Researcher: The target is the FAD assembly factor SdhE from Gammaproteobacteria: MTPEEKKRRLVWQCRRGLKETDVVLNAYLDEHFLTATAEHQALFERLLACQDADMFEWFTGRTVPDDRELDAFVRHMLALLGRKD

The starting nanobody, numbered sequentially, is: EVQLVESGGGVVQPGGSLRLSCAASGFTVSRSFLYWYRQAAGIERELIARILFSGSTKYVDSVKGRFTISRDNSENTMYLQMNSLRAEDTGLYYCAALYINRALPRLHSYWGQGTLVTVSS

Computed backbone of the complex, before any changes:
Amino acid sequence: MTPEEKKRRLVWQCRRGLKETDVVLNAYLDEHFLTATAEHQALFERLLACQDADMFEWFTGRTVPDDRELDAFVRHMLALLGRKD
Amino acid sequence: EVQLVESGGGVVQPGGSLRLSCAASGFTVSRSFLYWYRQAAGIERELIARILFSGSTKYVDSVKGRFTISRDNSENTMYLQMNSLRAEDTGLYYCAALYINRALPRLHSYWGQGTLVTVSS
Repeated sequence: MTPEEKKRRLVWQCRRGLKETDVVLNAYLDEHFLTATAEHQALFERLLACQDADMFEWFTGRTVPDDRELDAFVRHMLALLGRKD
Repeated sequence: EVQLVESGGGVVQPGGSLRLSCAASGFTVSRSFLYWYRQAAGIERELIARILFSGSTKYVDSVKGRFTISRDNSENTMYLQMNSLRAEDTGLYYCAALYINRALPRLHSYWGQGTLVTVSS
């Protein structure tokens, strides 16, 4: 499966309704997924398997993922999507 | 203090047009992901359009080709141009913003109070 075909499939998994997590996940998928490493692509897919409420807490900094690799990926993803002034 | 204030809602006939505005204060729209939700009676809020700080836009299928999201960085305002309105577009329209500071990466989200759009014959 090409990265482009995988991206098209993941669009369905990023349609989670009217939540801030959907915007973040779709922004990463649209802007960074195809140029990410295979390891980061796999971590993004792991993130999509998590509950929306957990992701929202992780994205807002209320809690962090227990898994260290996932924690590092969430921080990396948000930094890529954020703006430094 | 951060505020989002929607305006431009009203009553319009099917096939008509409205332009919604979402004025921001306390943060910069050019550094935010911006989006519109709508909520019809008895239904959960539906994300209908978003614009990233890159300018990339996305729409739900039911509004593609009819609605256009945009922003004016000099006025610190987001817009939703709604054309070819239908009865099913009736609802409360909310603007929202999502901000991430890269140096301390965490998500901040802000919501407006909503503006009512009624499409009726």

Modeller: All structures and binding outcomes here are computational predictions, and none has been measured.

Researcher: The binder's R50, in CDR2, forms a salt bridge with target D30. Does R50Y cost us any binding?

Modeller: No, predicted binding holds about level, and the starting design remains our template. Tyrosine only grazes target N26 and D30, and binder R31 loses its bridge to target D85, so neither salt bridge seems essential.

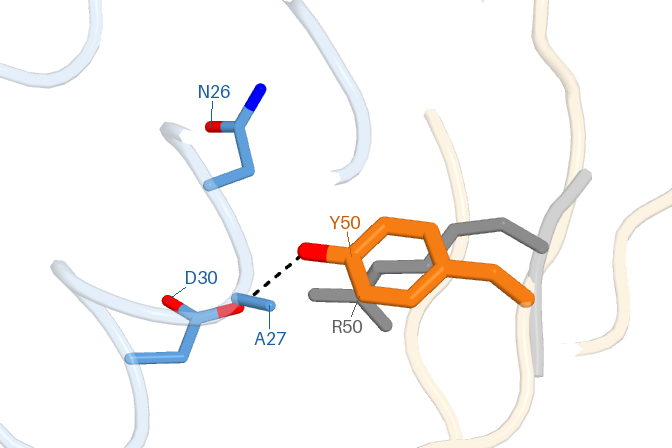
R50Y near target N26, A27 and D30, with the old side chain gray, the new one orange and target residues blue. These views use one predicted model apiece and draw its polar contacts as dashes; the discussion ignores those that don't recur across predictions.

Researcher: In CDR3, R106 rests on target T60 and S109 hydrogen-bonds to target E20. In which direction does R106G+S109E push binding?

Modeller: Downward, in the prediction, and no reliable pose emerges. Glycine may loosen the loop and glutamate may repel E20, but their effects cannot be separated.

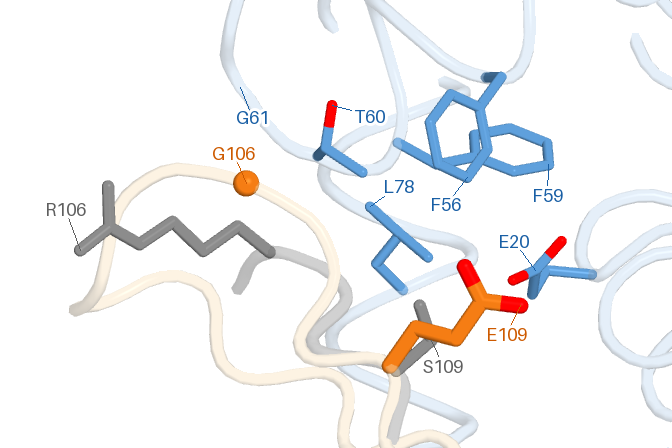
R106G+S109E laid onto the template's pose, near target E20 and T60.

Researcher: R31 in CDR1 pairs with target D85. Characterise the effect of R31Q.

Modeller: Unfavourable: modelled binding suffers. There is no dependable pose to explain why, and the salt bridge alone is a doubtful cause, since R50Y loses it at no apparent cost.

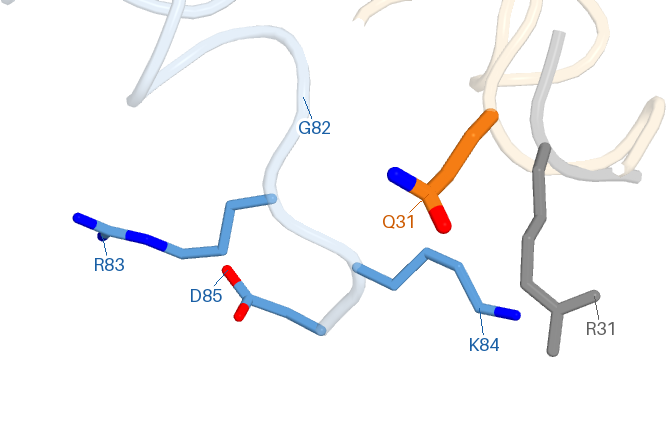
R31Q near target R83, K84 and D85.

Researcher: F33 in CDR1 lies against target V23, A27 and L81, and I100 in CDR3 against target L78, L81 and G82. Is F33D+I100K likely to make the binder stickier?

Modeller: No, likely less sticky, with no trustworthy pose. Burying charges against this nonpolar surface is probably costly, though either mutation could be responsible.

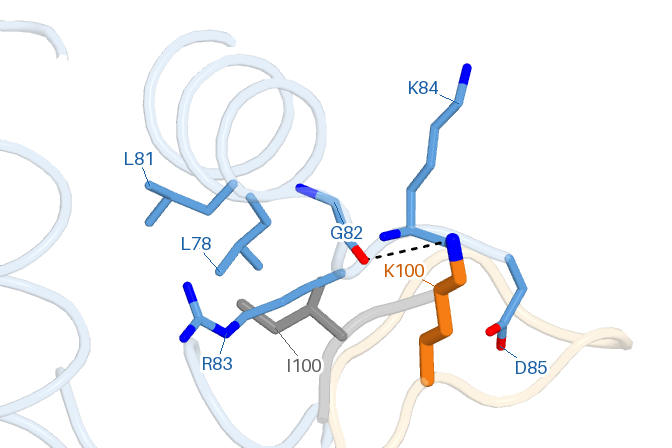
I100K near target L78, L81 and G82.

Researcher: Y35 in CDR1 only brushes target E20 and V23. Can you tell me whether Y35T damages the interface?

Modeller: It is predicted to benefit binding, and this variant becomes the template. Threonine just grazes V23, while binder R50 and S54 lose their bonds to target D30 and E31. The contacts do not explain the gain.

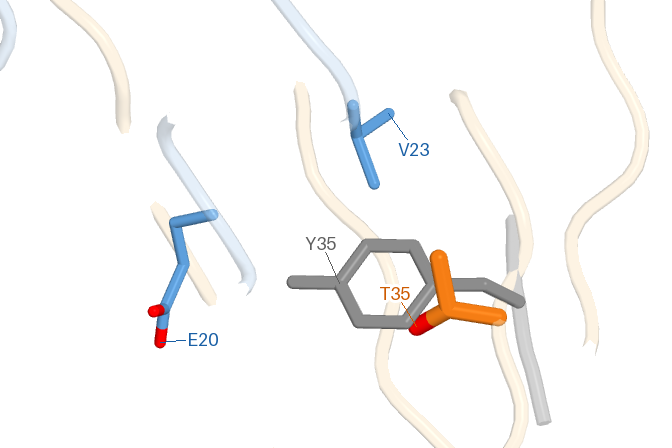
Y35T near target E20 and V23.

Researcher: L98 in CDR3 sits against target E20 and V23. Does L98D lose or gain affinity relative to the template?

Modeller: It loses predicted affinity. Aspartate still touches V23 and forms a salt bridge with target K19, but that may not repay stripping water from a charge close to the acidic E20.

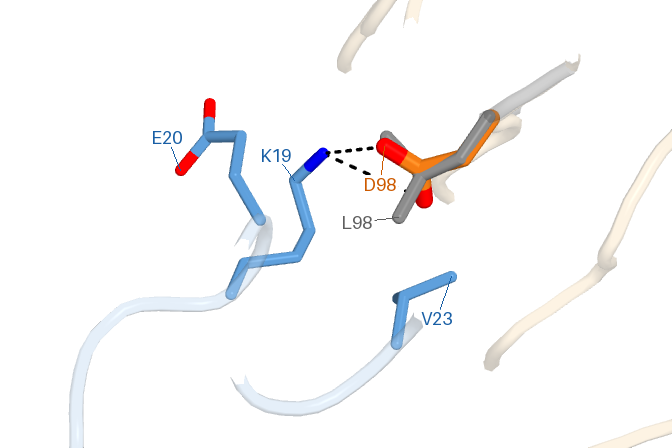
L98D near target K19, E20 and V23.

Researcher: Binder R31 now skims target residues 83 to 85. L107 in CDR3 touches target E20, V24 and F59, with a backbone hydrogen bond to F59. Does R31S+L107I cost us anything?

Modeller: No, computed binding is about the same, so the template stays. Serine skims target R83 and D85, while isoleucine keeps the backbone bond and trades E20 for target T60. The mutations could each be neutral or could offset one another.

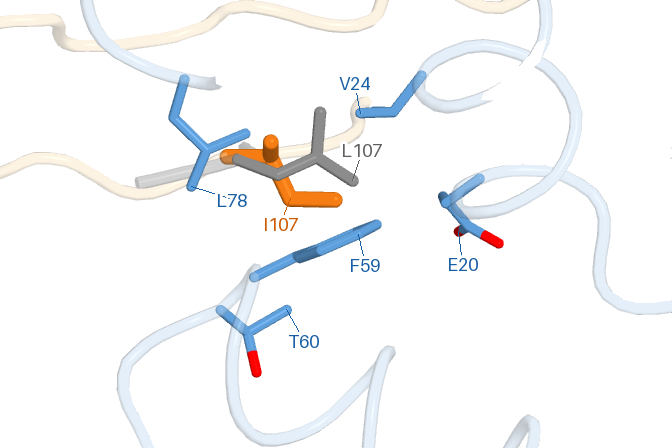
L107I near target V24, F59 and T60.

Researcher: Y59 in CDR2 has no lasting contact with the target. Which way does Y59W push binding?

Modeller: Downward, by prediction. Tryptophan makes no steady contact either. Binder R102 loses a hydrogen bond to the backbone of target A79, but the link to the mutation is unclear.

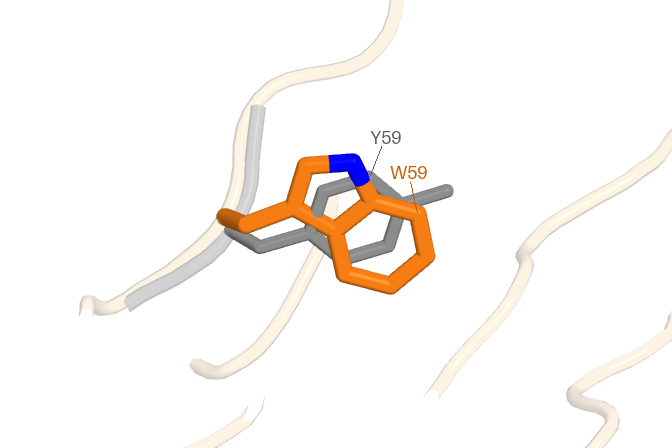
Y59W, with the old binder laid onto the new pose and no target residue close enough to draw.

Researcher: Binder S109 only lightly touches target E20 in this template. What is the effect of S109D?

Modeller: Unfavourable: predicted binding suffers. Aspartate has no stable target contact, and binder R102 lets go of target A79. Repulsion from E20 is a plausible cause.

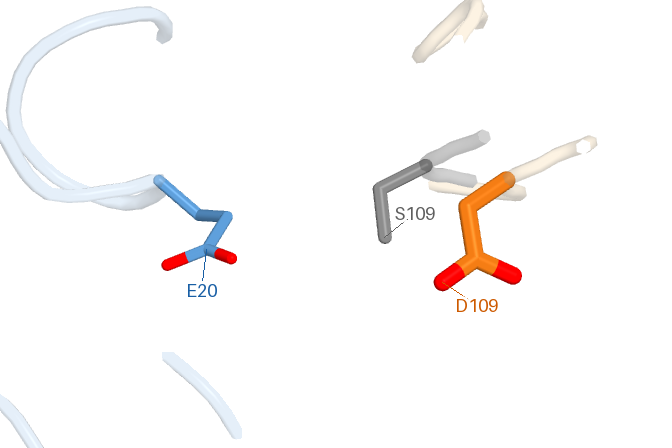
S109D near target E20.

Researcher: F53 in CDR2 leans on target R83, and binder L107 on target E20, V24 and F59. Is F53I+L107I likely to make the binder stickier?

Modeller: Yes, likely far stickier, and both mutations join the template. The pose shifts: I53 meets target G82 and K84, while I107 lies against target F59 and T60, keeping its backbone bond. Binder R50 and K58 gain bridges to target D30, and S54 bonds to target E31. The new seating may explain the gain, but neither mutation alone can be credited.

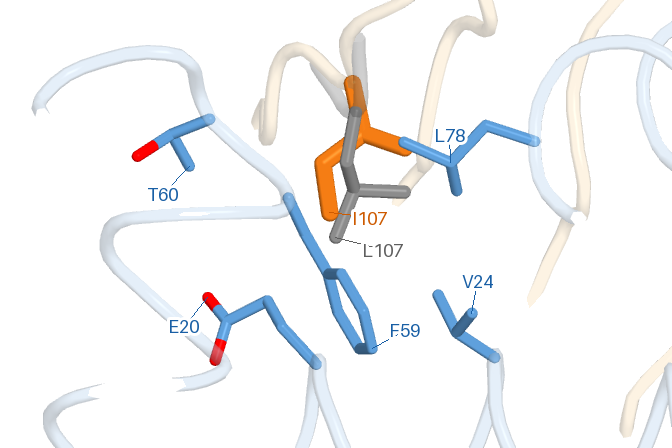
L107I near target V24, F59 and T60.

Researcher: R102 in CDR3 contacts target G82 and R83. Does R102E damage the interface?

Modeller: No, binding is expected to hold, and the template keeps arginine. Glutamate touches G82 and hydrogen-bonds to the backbone of R83, suggesting that this position tolerates either charge.

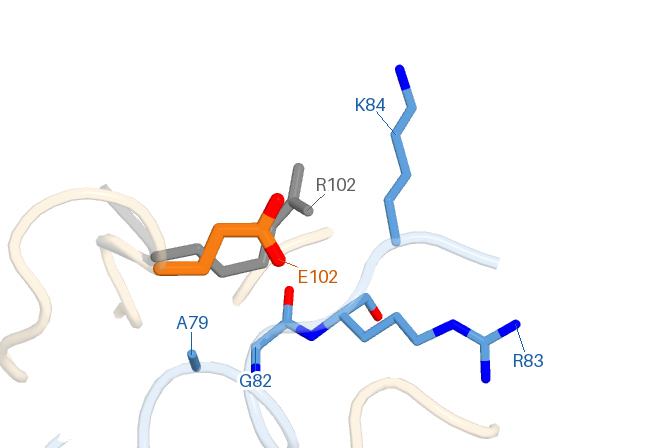
R102E near target G82 and R83.

Researcher: L52 in CDR2 rests on target A27 and E31. Does L52Y lose or gain affinity?

Modeller: It loses modelled affinity. Tyrosine keeps both contacts and hydrogen-bonds to target D30, but binder R50 loses its bridge to that aspartate. The larger ring may crowd this patch.

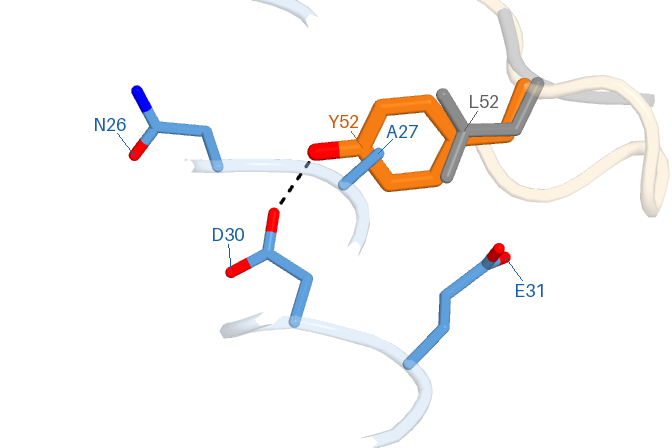
L52Y near target A27, D30 and E31, with the old binder laid onto the new pose.

Researcher: Does L52R, replacing that same leucine on target A27 and E31, cost us binding?

Modeller: Yes, the predicted loss is large. Arginine forms salt bridges with target D30 and E31, but leaves A27, and binder S54 loses its bond to E31. A compact nonpolar fit seems to matter more here than added charge pairs.

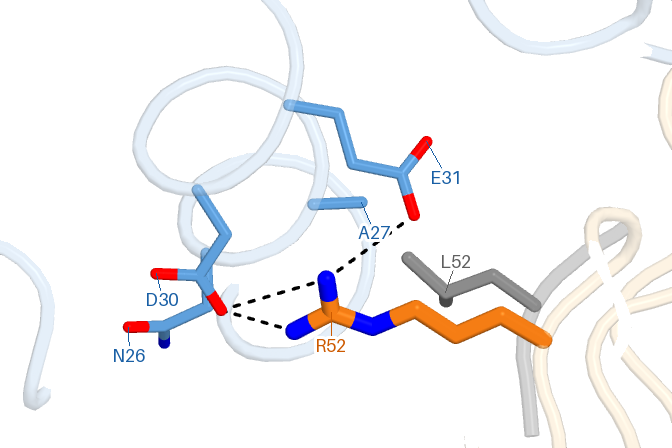
L52R near target A27, D30 and E31.

Researcher: P105 in CDR3 nestles against target R75 and L78. In which direction does P105D push binding?

Modeller: Downward, as computed. Aspartate touches R75 without a salt bridge and gives up L78. Proline probably supplies useful nonpolar contact and may stiffen the loop.

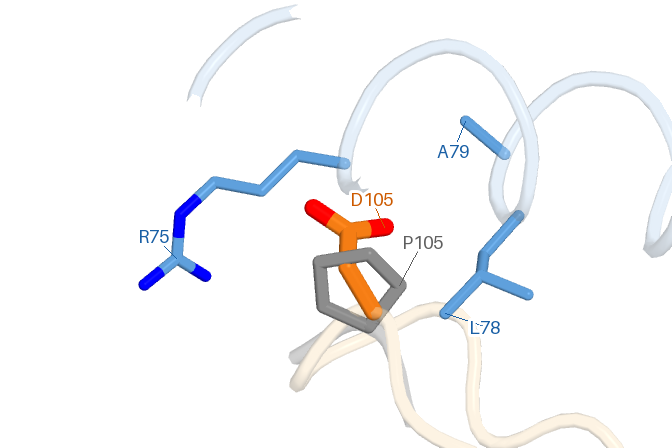
P105D near target R75, L78 and A79.

Researcher: Binder I53 touches target G82 and K84. Characterise the effect of I53Y.

Modeller: Unfavourable: predicted binding falls, despite new contacts elsewhere. Tyrosine keeps G82 but swaps K84 for target R83, which the earlier phenylalanine also touches. An aromatic ring may suit this spot less well.

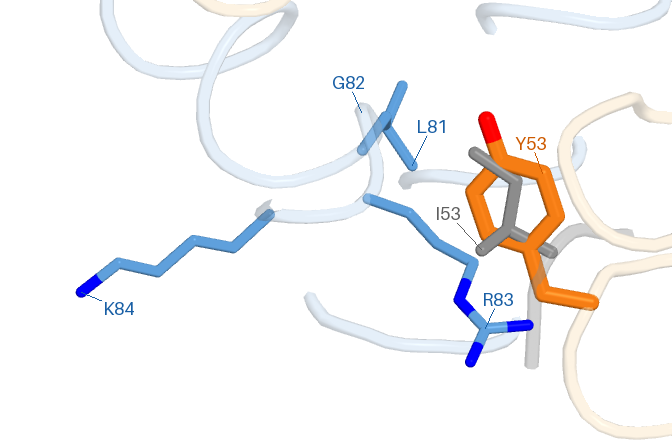
I53Y near target G82, R83 and K84.

Researcher: S54 in CDR2 hydrogen-bonds to target E31, and binder S109 to target E20. Is S54Y+S109K likely to be stickier?

Modeller: No, it is predicted to be far less sticky. Tyrosine touches E31 without the hydrogen bond, lysine forms a salt bridge with E20, and the pose shifts, with binder R50 parting from target D30. Extra bulk at either site could be responsible.

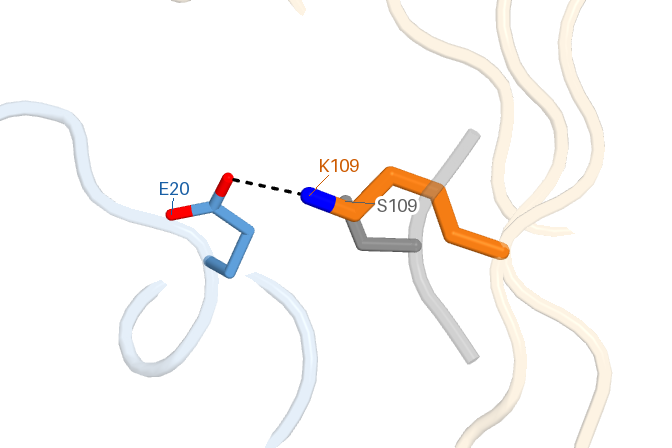
S109K near target E20.

Researcher: Binder P105 contacts target R75 and L78, and I107 contacts target F59 and T60. Can you tell me whether P105M+I107A damages the interface?

Modeller: Yes, modelled binding suffers greatly. Methionine touches target A79 instead, and alanine keeps only the backbone bond to F59. Lost packing is the likely cause, though each mutation's share is unknown.

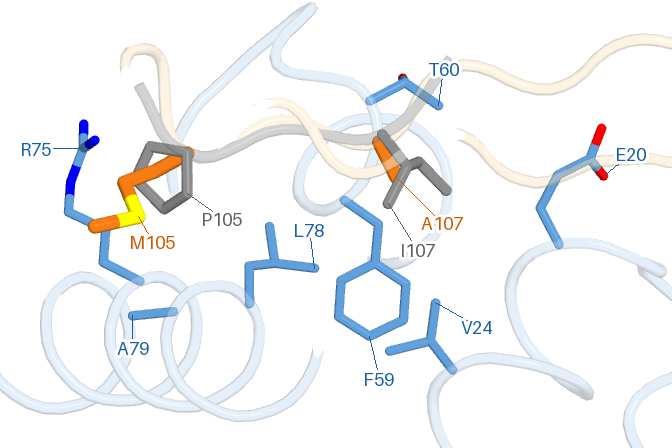
P105M+I107A near target F59, T60, R75, L78 and A79.

Researcher: Binder R31 now lies against target K84. Does R31S alone lose or gain affinity relative to the template?

Modeller: It gains predicted affinity and is carried forward. Binder S31 and S30 both hydrogen-bond to K84, and framework R45 adds a backbone hydrogen bond to target K19. In this pose, a small hydroxyl side chain may let CDR1 settle around K84.

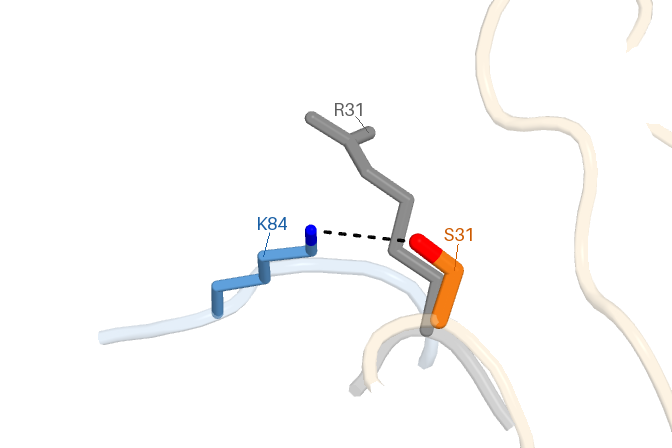
R31S near target K84.

Researcher: Binder S109 touches and hydrogen-bonds to target E20. Does S109T cost us anything?

Modeller: Yes, predicted binding weakens. Threonine touches E20 without the hydrogen bond, and binder S31 and R45 lose their new bonds. Its extra methyl group may turn the hydroxyl out of position.

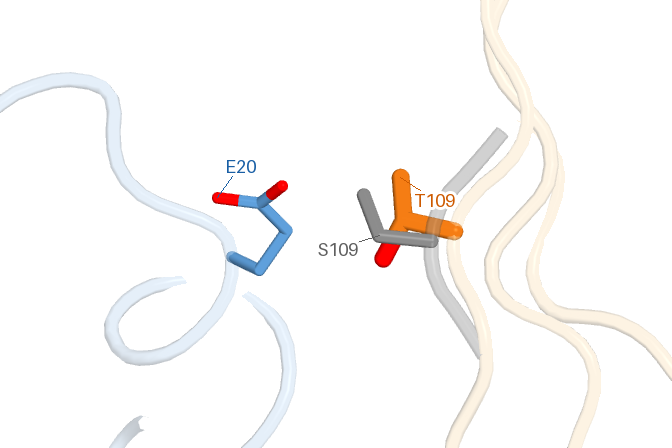
S109T near target E20.

Researcher: Which design comes out best overall?

Modeller: The one carrying R31S+Y35T+F53I+L107I, which has a confidently modelled interface and is predicted to bind far better than the start: EVQLVESGGGVVQPGGSLRLSCAASGFTVSSSFLTWYRQAAGIERELIARILISGSTKYVDSVKGRFTISRDNSENTMYLQMNSLRAEDTGLYYCAALYINRALPRIHSYWGQGTLVTVSS

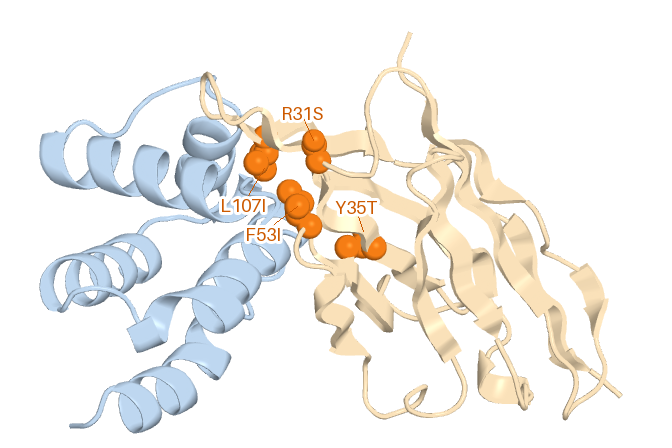
The final complex, with the target pale blue, the binder pale orange and the side chains of R31S+Y35T+F53I+L107I as orange spheres.

Researcher: What does this target want from a binder?

Modeller: The predictions favour nonpolar side chains against its helices: binder F33 on target V23, A27 and L81, L52 on A27, L98 on V23, I100 on L81, P105 on L78, and I107 on F59 and T60, with a backbone bond to F59. They also prefer isoleucine at binder position 53 and threonine at 35 over tyrosine at either.

Around that core, they favour small hydrogen-bonding residues: binder S30 and S31 at target K84, S54 at E31, and S109 at E20. Binder R50 and K58 pair with target D30, although R50 appears replaceable in the starting design, and binder position 102 accepts either charge.

They argue against putting charges into the nonpolar contacts, enlarging binder L52 or I53, or replacing S109, even with threonine. A new salt bridge alone is a poor guide, since several variants gain one and still lose predicted binding.